The target is an FMN-binding domain-containing protein from Actinomycetes.

Target sequence: MPGTGGSTSPSTSGSASRTVTGDAVDTRWGPVQVQLTVAGGKITDVQVVEYPANNGRDQEINAQALPVLVQETLSAQSARIDMVSGATVTSDGYIGSLQSALDRAGL

Starting nanobody, numbered sequentially along its chain: QVQLVESGGGLVQAGGSLRLSCAASGSIFSNNLMGWYRQAPGKERELVAAIFSDGITNYADSVKGRFTISRDNAKNTVYLQMNSLKPEDTAVYYCNFLDFSIGGNVLSTSTYWGKGTPVTVSS

Computed backbone of the complex, before any changes:
């Protein structure tokens, strides 16, 4: 059973929400895995449940890139988003996991 | 939770200017990304400009040099100065607030959208 059951109330759009997790996509720096919150046929939120953070520099680069990727996802409502300059490996892993989650969500 | 209040839209002639404002209130993390998106009839919502809480900005190519995003962190308010407006800038402009936290190798977000403020640029 998923551990996220709980709420019977709508969370953001006034529709029931559900959580859909994409595949963990391996990159040469580690896996990237995205989890979507979907309500009313729309992505309402994005969590990055794993990303490469092997050292402080990589963690800083990804910490700036991931919010931009999330913002682009919420705007585009699809995996057709721009990669973030300086973080192309993480962007590619993110997009792959995002597409997997979208497929699983039927979006 | 966060509430967003937008203002500043309206009707303007081509070549004119408008300034949009969006104030965020409620429980806010220190790390956030505020911005403006727009949606014209029959088109997808697109990024216009965004600004991190530390002042780093991102602009769509179509507005670079004409639009300026800024923020007042004390008021948690984002501004979009729109100059040299064109009919193709006609859209509903939405304020977006993305609150985020980073722990280890996980990024958690909460996102909020304004109701939208219409901007019409007449030729």
């Amino acid at each position: 059973m998923p551990g996220t059951g709980g709420s019977t109330s709508p969370s953001t759009s006034g529709s029931a929400s559900r959580t859909v997790t994409g595949d963990a996509v391996d990159t040469r720096w580690g896996p990237v895995q995205v989890q979507l919150t979907v309500a009313g046929g729309k992505i309402t939120d994005v969590q990055v449940v794993e990303y490469p953070a092997n050292n402080g520099r990589d963690q800083e680069i990804n910490a700036q890139a991931l919010p931009v990727l999330v913002q682009e996802t919420l705007s585009a409502q699809s995996a057709r988003i721009d990669m973030v300059s300086g973080a192309t490996v993480t962007s590619d892993g993110y997009i792959g996991s995002l597409q997997s989650a979208l497929d699983r969500a039927g979006l | 939770q966060v509430q967003l209040v937008e203002s500043g839209g309206g009707l303007v002639q081509a070549g004119g200017s408008l300034r949009l404002s969006c104030a965020a209130s409620g429980s806010i993390f220190s790390n956030n990304l505020m911005g403006w998106y727009r949606q014209a009839p029959g088109k997808e919502r697109e990024l216009v400009a965004a600004i991190f809480s530390d002042g780093i900005t991102n602009y769509a190519d179509s507005v670079k040099g004409r639009f300026t995003i800024s923020r007042d962190n004390a008021k948690n308010t984002v501004y979009l100065q729109m100059n040299s407006l064109k009919p193709e800038d006609t859209a509903v402009y939405y304020c977006n607030f993305l609150d985020f936290s980073i722990g280890g190798n996980v990024l958690s977000t909460s996102t909020y959208w304004g109701k939208g403020t219409p901007v019409t640029v007449s030729s």

All structures and binding outcomes described here are computed predictions, not measurements.

The first design carries S108L and T109N in the binder's CDR3 loop, and it ranks far lower than the starting nanobody. Binder S108 only grazes target Q47, whereas T109 hydrogen bonds to target D45, to the backbone of V46 and, through its own backbone, to Q47. The mutant has no reliable placement on the target. Disturbing the threonine's bonds is a plausible cause, but the two mutations cannot be separated.

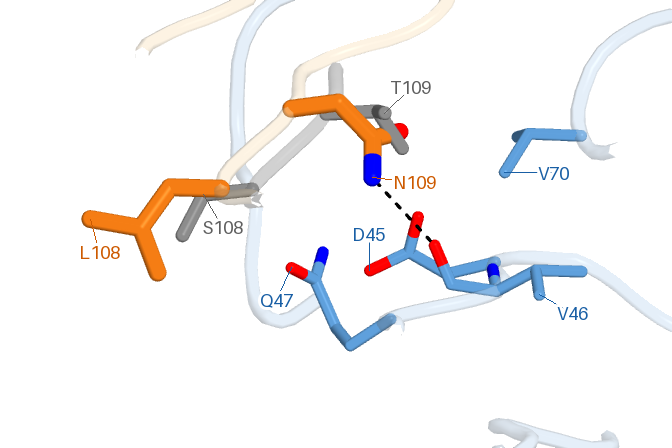
T109N and S108L beside target D45, V46, Q47 and V70, with old side chains gray, new ones orange and target residues blue. In every panel, a dashed line is a polar contact in that particular model; the discussion ignores those that don't recur across predictions.

Pairing L98V with T109V also ranks far lower than the start. Binder L98, in CDR3, rests against V70 on a target helix, and valine shortens its reach. At position 109, valine keeps threonine's branched shape but lacks the hydroxyl needed for side-chain hydrogen bonds. Either loss could explain why no dependable complex emerges.

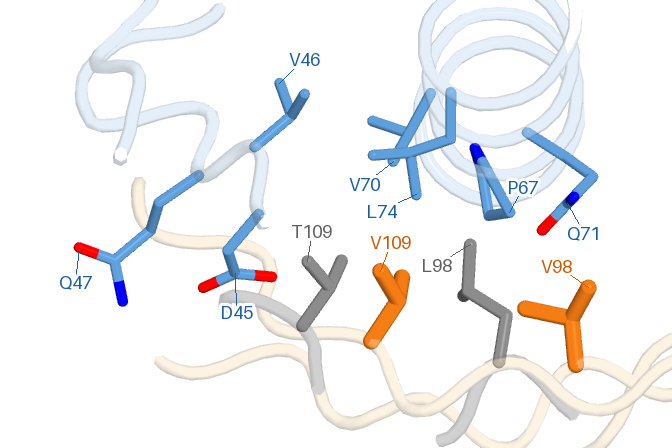
T109V and L98V with target D45, V46, Q47, V70 and L74.

With L33D alone, in CDR1, the design ranks far lower than the start. The leucine lies against target Q71, while the aspartate variant cannot be docked with confidence. A carboxylate is costly to strip of water, and a neutral glutamine offers no countercharge, so the new charge may be the difficulty.

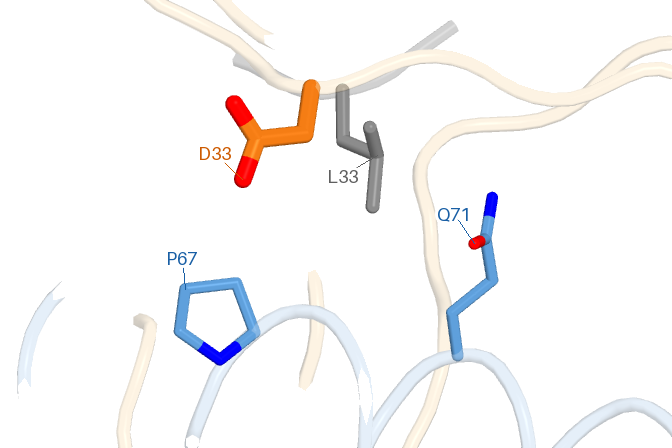
L33D, overlaid on the earlier pose, near target P67 and Q71.

The CDR3 mutation L107Y ranks far lower than the start. Binder L107 makes a backbone-to-backbone hydrogen bond with target V48, on a strand, and fits its side chain against V48 and the helical residues L66 and P67. With tyrosine, the binding mode becomes uncertain. This nonpolar site between strand and helix probably has little room for a rigid ring tipped with a hydroxyl.

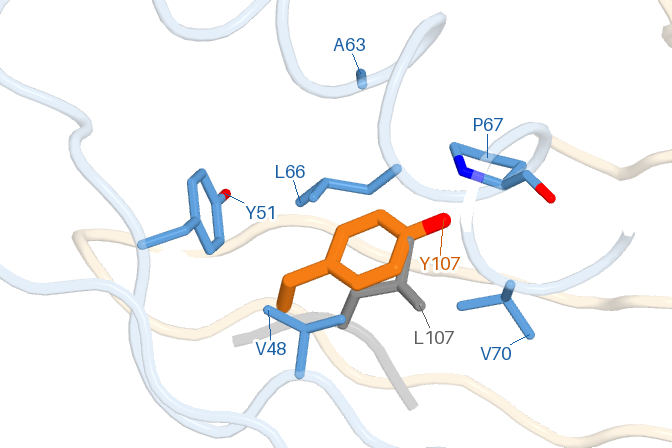
L107Y among target V48, Y51, A63, L66, P67 and V70.

A design combining L98Y and L107F likewise ranks far lower than the start. Aromatic rings replace the leucines that meet target V70 and the V48, L66 and P67 cluster, and no convincing arrangement results. Phenylalanine has no hydroxyl, which hints that shape matters at binder position 107, although L98Y could also account for the drop.

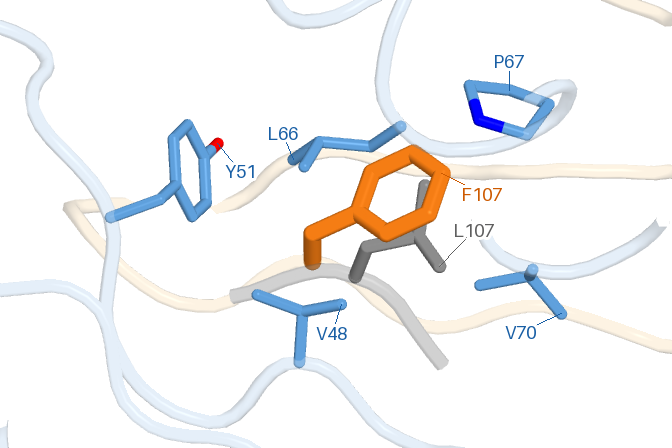
L107F with target V48, Y51, L66, P67 and V70.

The next design, V106T in CDR3, ranks higher than the start and becomes the running best. Threonine lies against target V49 just as valine does, and its hydroxyl may better suit a position partly open to water. Elsewhere, binder E44 gains a salt bridge to target K42, binder L98 moves from target V70 to L74, and binder F100 takes up the contact with V70. Hydrogen bonds are lost from binder Y37 to the target Q71 backbone and from binder T109 to target D45. The local contact alone does not explain the gain.

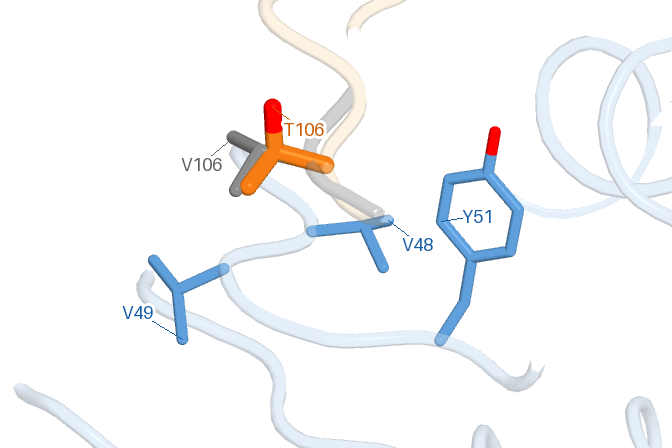
V106T beside target V48, V49 and Y51.

Adding L98E to the V106T design ranks far lower than that running best. Binder L98 now sits against target Q71 and L74, and the glutamate variant finds no well-defined position. As with L33D, a likely reason is the cost of pressing a negative charge against an uncharged part of the helix.

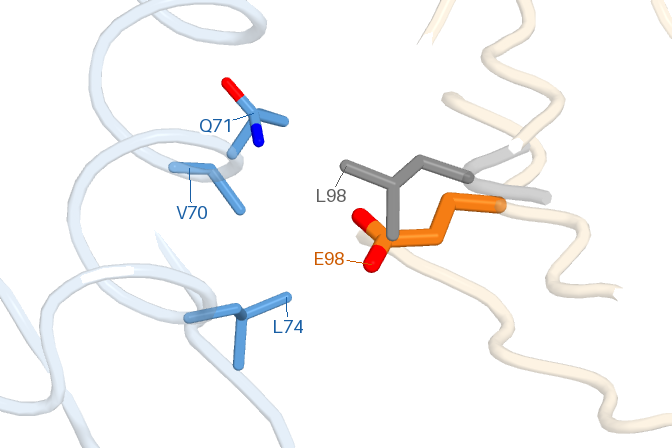
L98E facing target V70, Q71 and L74.

Together, L33S and T106N rank higher than the running best, and both are carried forward. Binder S33 only brushes target Q71, but A50 and F52 of the binder's CDR2 now close against that glutamine, perhaps using space the leucine has vacated. Binder N106 keeps the contact with target V49. Neither mutation can be credited alone, though the result suggests that L33D suffers from its charge more than from the absence of leucine.

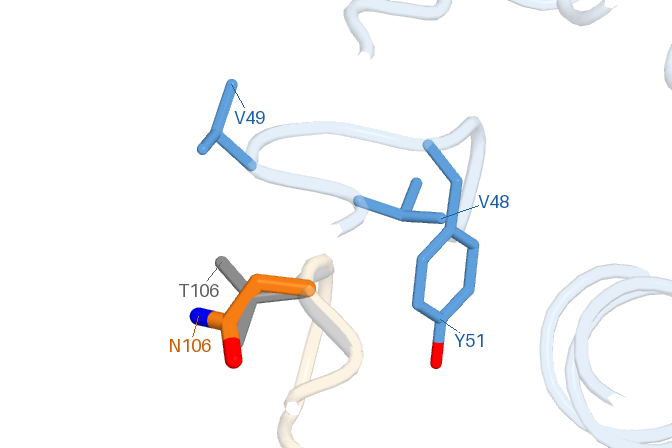
T106N next to target V48, V49 and Y51.

The CDR2 mutations D54N and N58L give a design that ranks higher and takes over as the running best. Binder D54 has no consistent partner, and N54 makes only glancing contact with target Q64. Binder position 58 trades a hydrogen bond to target Q71 for packing against both V68 and Q71, while binder S33 and Y37 gain hydrogen bonds to Q71. The glutamine thus has nonpolar cover along with polar partners. That is a plausible source of the gain, but removing the charge at position 54 may contribute.

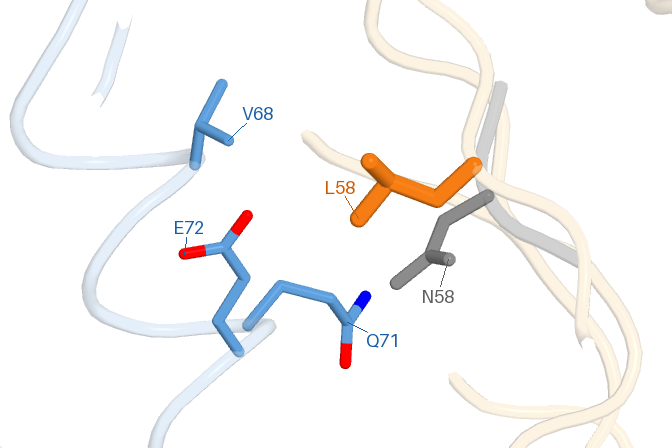
N58L with target V68, Q71 and E72.

N106V, which restores the original residue at this position, ranks far lower than the running best. Asparagine rests on target V49, whereas valine keeps no steady contact and the binder shifts on the target. The backbone hydrogen bond from binder G103 to target Y51 disappears, as does the packing of binder T109 against target V70. Valine does reach V49 in the starting design, so its effect seems to depend on context, but this result and V106T both point toward a polar side chain.

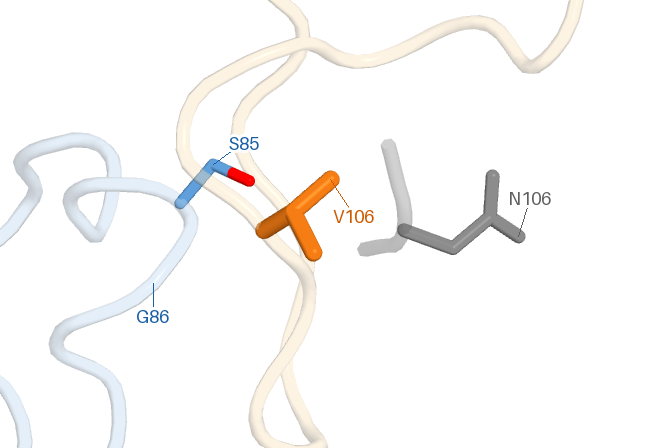
N106V, with the earlier binder overlaid on the new pose, and target S85 and G86.

The double mutation L107N and S108N ranks far lower than the running best. It leaves the complex poorly defined. Binder S108 scarcely meets target Q47, so suspicion falls mainly on position 107, where a polar amide replaces the leucine that fits against target V48, L66 and P67. The pairing prevents a firm assignment.

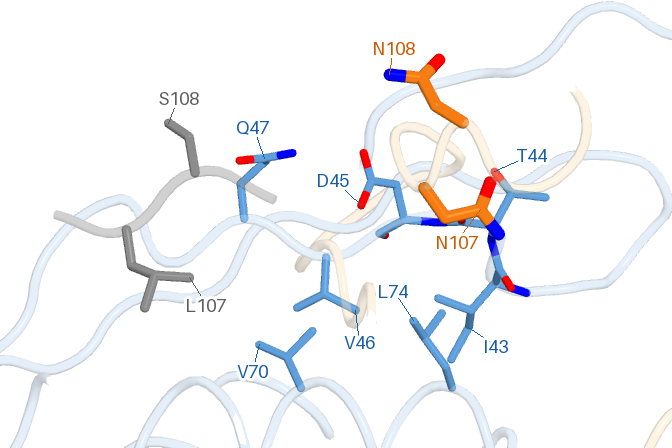
L107N and S108N, overlaid on the earlier pose, with target D45, V46, Q47, V70 and L74.

With N106M, the design ranks far lower than the running best. The contact between binder N106 and target V49 gives way to a complex with no trustworthy geometry. Methionine is longer, more flexible and less polar than asparagine or threonine, which supports the inference that this position prefers a compact polar residue despite its nonpolar neighbor.

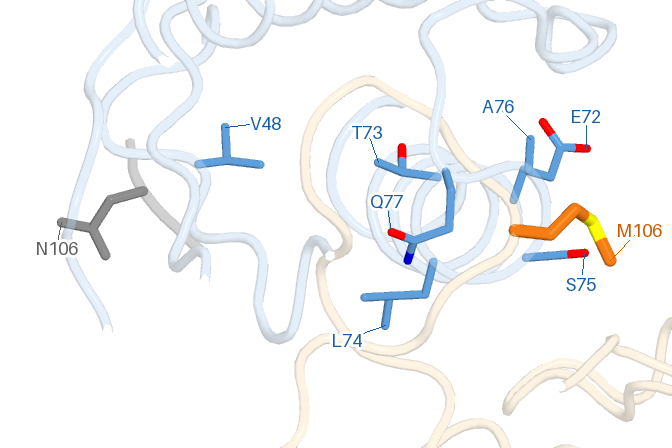
N106M, overlaid on the earlier pose, with target V48 and E72 through Q77.

Combining N54S in CDR2 with G104T in CDR3 ranks far lower than the running best. Both original residues touch lightly, binder N54 at target Q64 and binder G104 at target Y51, A53 and Q59, so these contacts hardly explain why the mutant cannot be placed reliably. Glycine may permit a loop conformation that branched threonine resists, though N54S is not excluded as a cause.

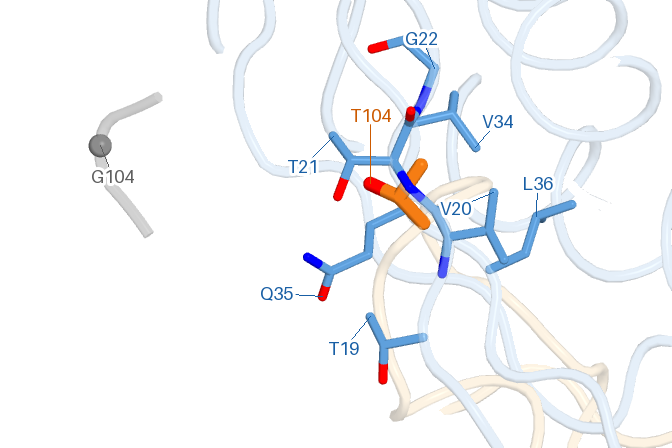
G104T, overlaid on the earlier pose, with target T19 through G22 and V34 through L36.

F52P, in CDR2, ranks far lower than the running best. The phenylalanine spreads across target P67, V68 and Q71, while proline makes no lasting contact. Binder Y37 also loses its packing against target S75, and binder I56 against target V68. Removing the ring probably costs a broad nonpolar surface, and proline's constrained backbone may unsettle nearby residues.

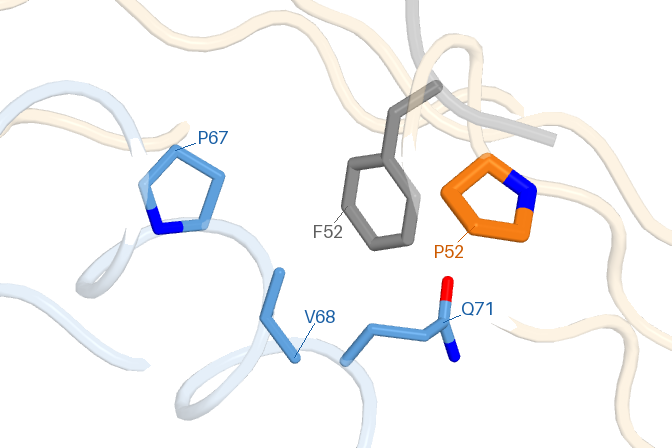
F52P opposite target P67, V68 and Q71.

A design with A50N and T109R ranks far lower than the running best. Binder A50 lies against target Q71, and binder T109 hydrogen bonds with target V46 and Q47 while touching V70. Both replacements are larger and may crowd these sites, and no clear binding mode remains. Their separate effects are unknown.

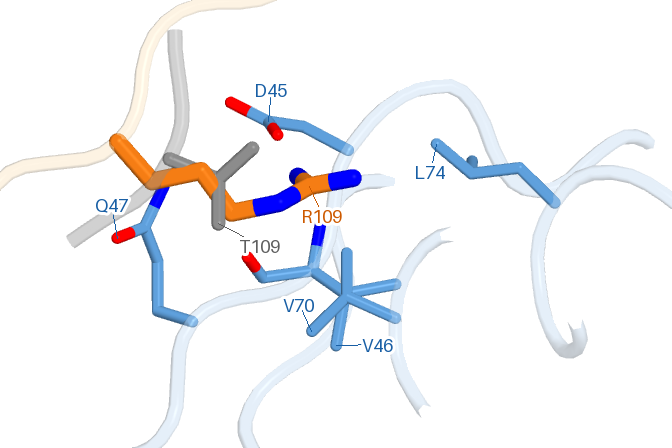
T109R, overlaid on the earlier pose, near target D45, V46, Q47, V70 and L74.

N54D together with T109V ranks lower than the running best. Binder D54 gives up the faint contact with target Q64. Binder V109 stays near target D45, V46, Q47 and V70 but only skims them, without threonine's hydrogen bonds. The missing hydroxyl is a reasonable explanation, consistent with the earlier design containing T109V, although the restored charge at position 54 may share the blame.

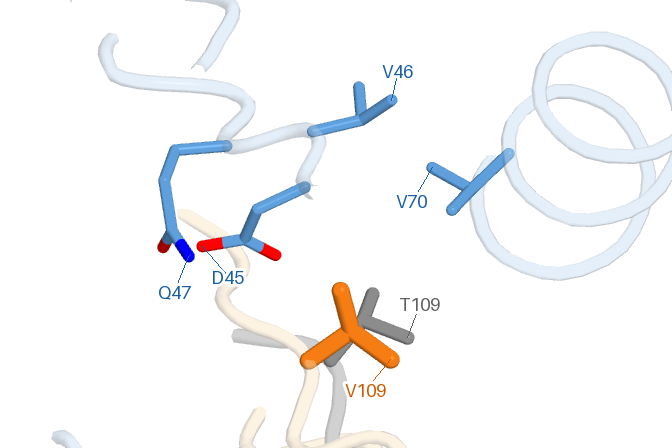
T109V beside target D45, V46, Q47 and V70.

The best design overall carries L33S, D54N, N58L and V106N, the last reached by way of threonine. It ranks far higher than the starting nanobody, and its interface is predicted with confidence.

Final sequence: QVQLVESGGGLVQAGGSLRLSCAASGSIFSNNSMGWYRQAPGKERELVAAIFSNGITLYADSVKGRFTISRDNAKNTVYLQMNSLKPEDTAVYYCNFLDFSIGGNNLSTSTYWGKGTPVTVSS

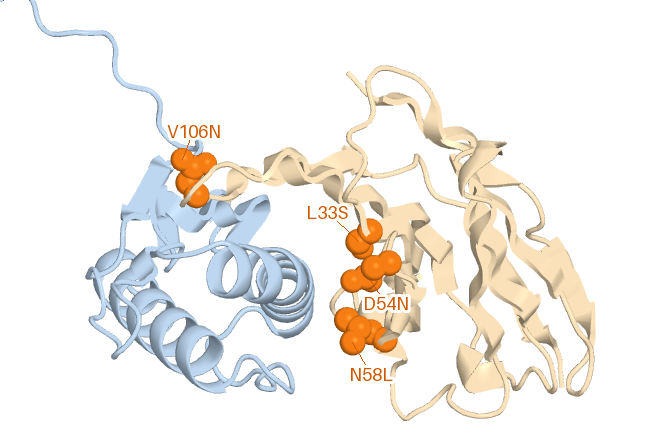
The whole final complex, with the target pale blue, the binder pale orange and side chains that differ from the start as orange spheres.

The predictions favor a binder that follows the target's strand with CDR3 while covering the adjacent helix. Along the strand and the loop beyond it, binder L107 and N105 pair their backbones with target V48 and Y51, and binder T111 hydrogen bonds to target D45. The preferred side chains are a compact polar one at binder position 106, leucine at 107 for the site formed by target V48, L66 and P67, and probably threonine at 109 and glycine at 104, although those two are changed only alongside other mutations.

On the helix, the predictions favor nonpolar cover from binder F52, I56, L58, L98 and F100 across target P67, V68, V70 and L74. Target Q71 is central, enclosed by binder A50, F52, L58 and L98 and hydrogen bonded by binder S33, Y37 and N96. Binder E44 adds a salt bridge to target K42.

For predicted binding, the mutations to avoid are acidic residues at binder positions 33 and 98, proline at 52, valine or methionine at 106, and tyrosine at 107. Paired mutations also cast doubt on phenylalanine or asparagine at 107 and on larger side chains at 50 and 109.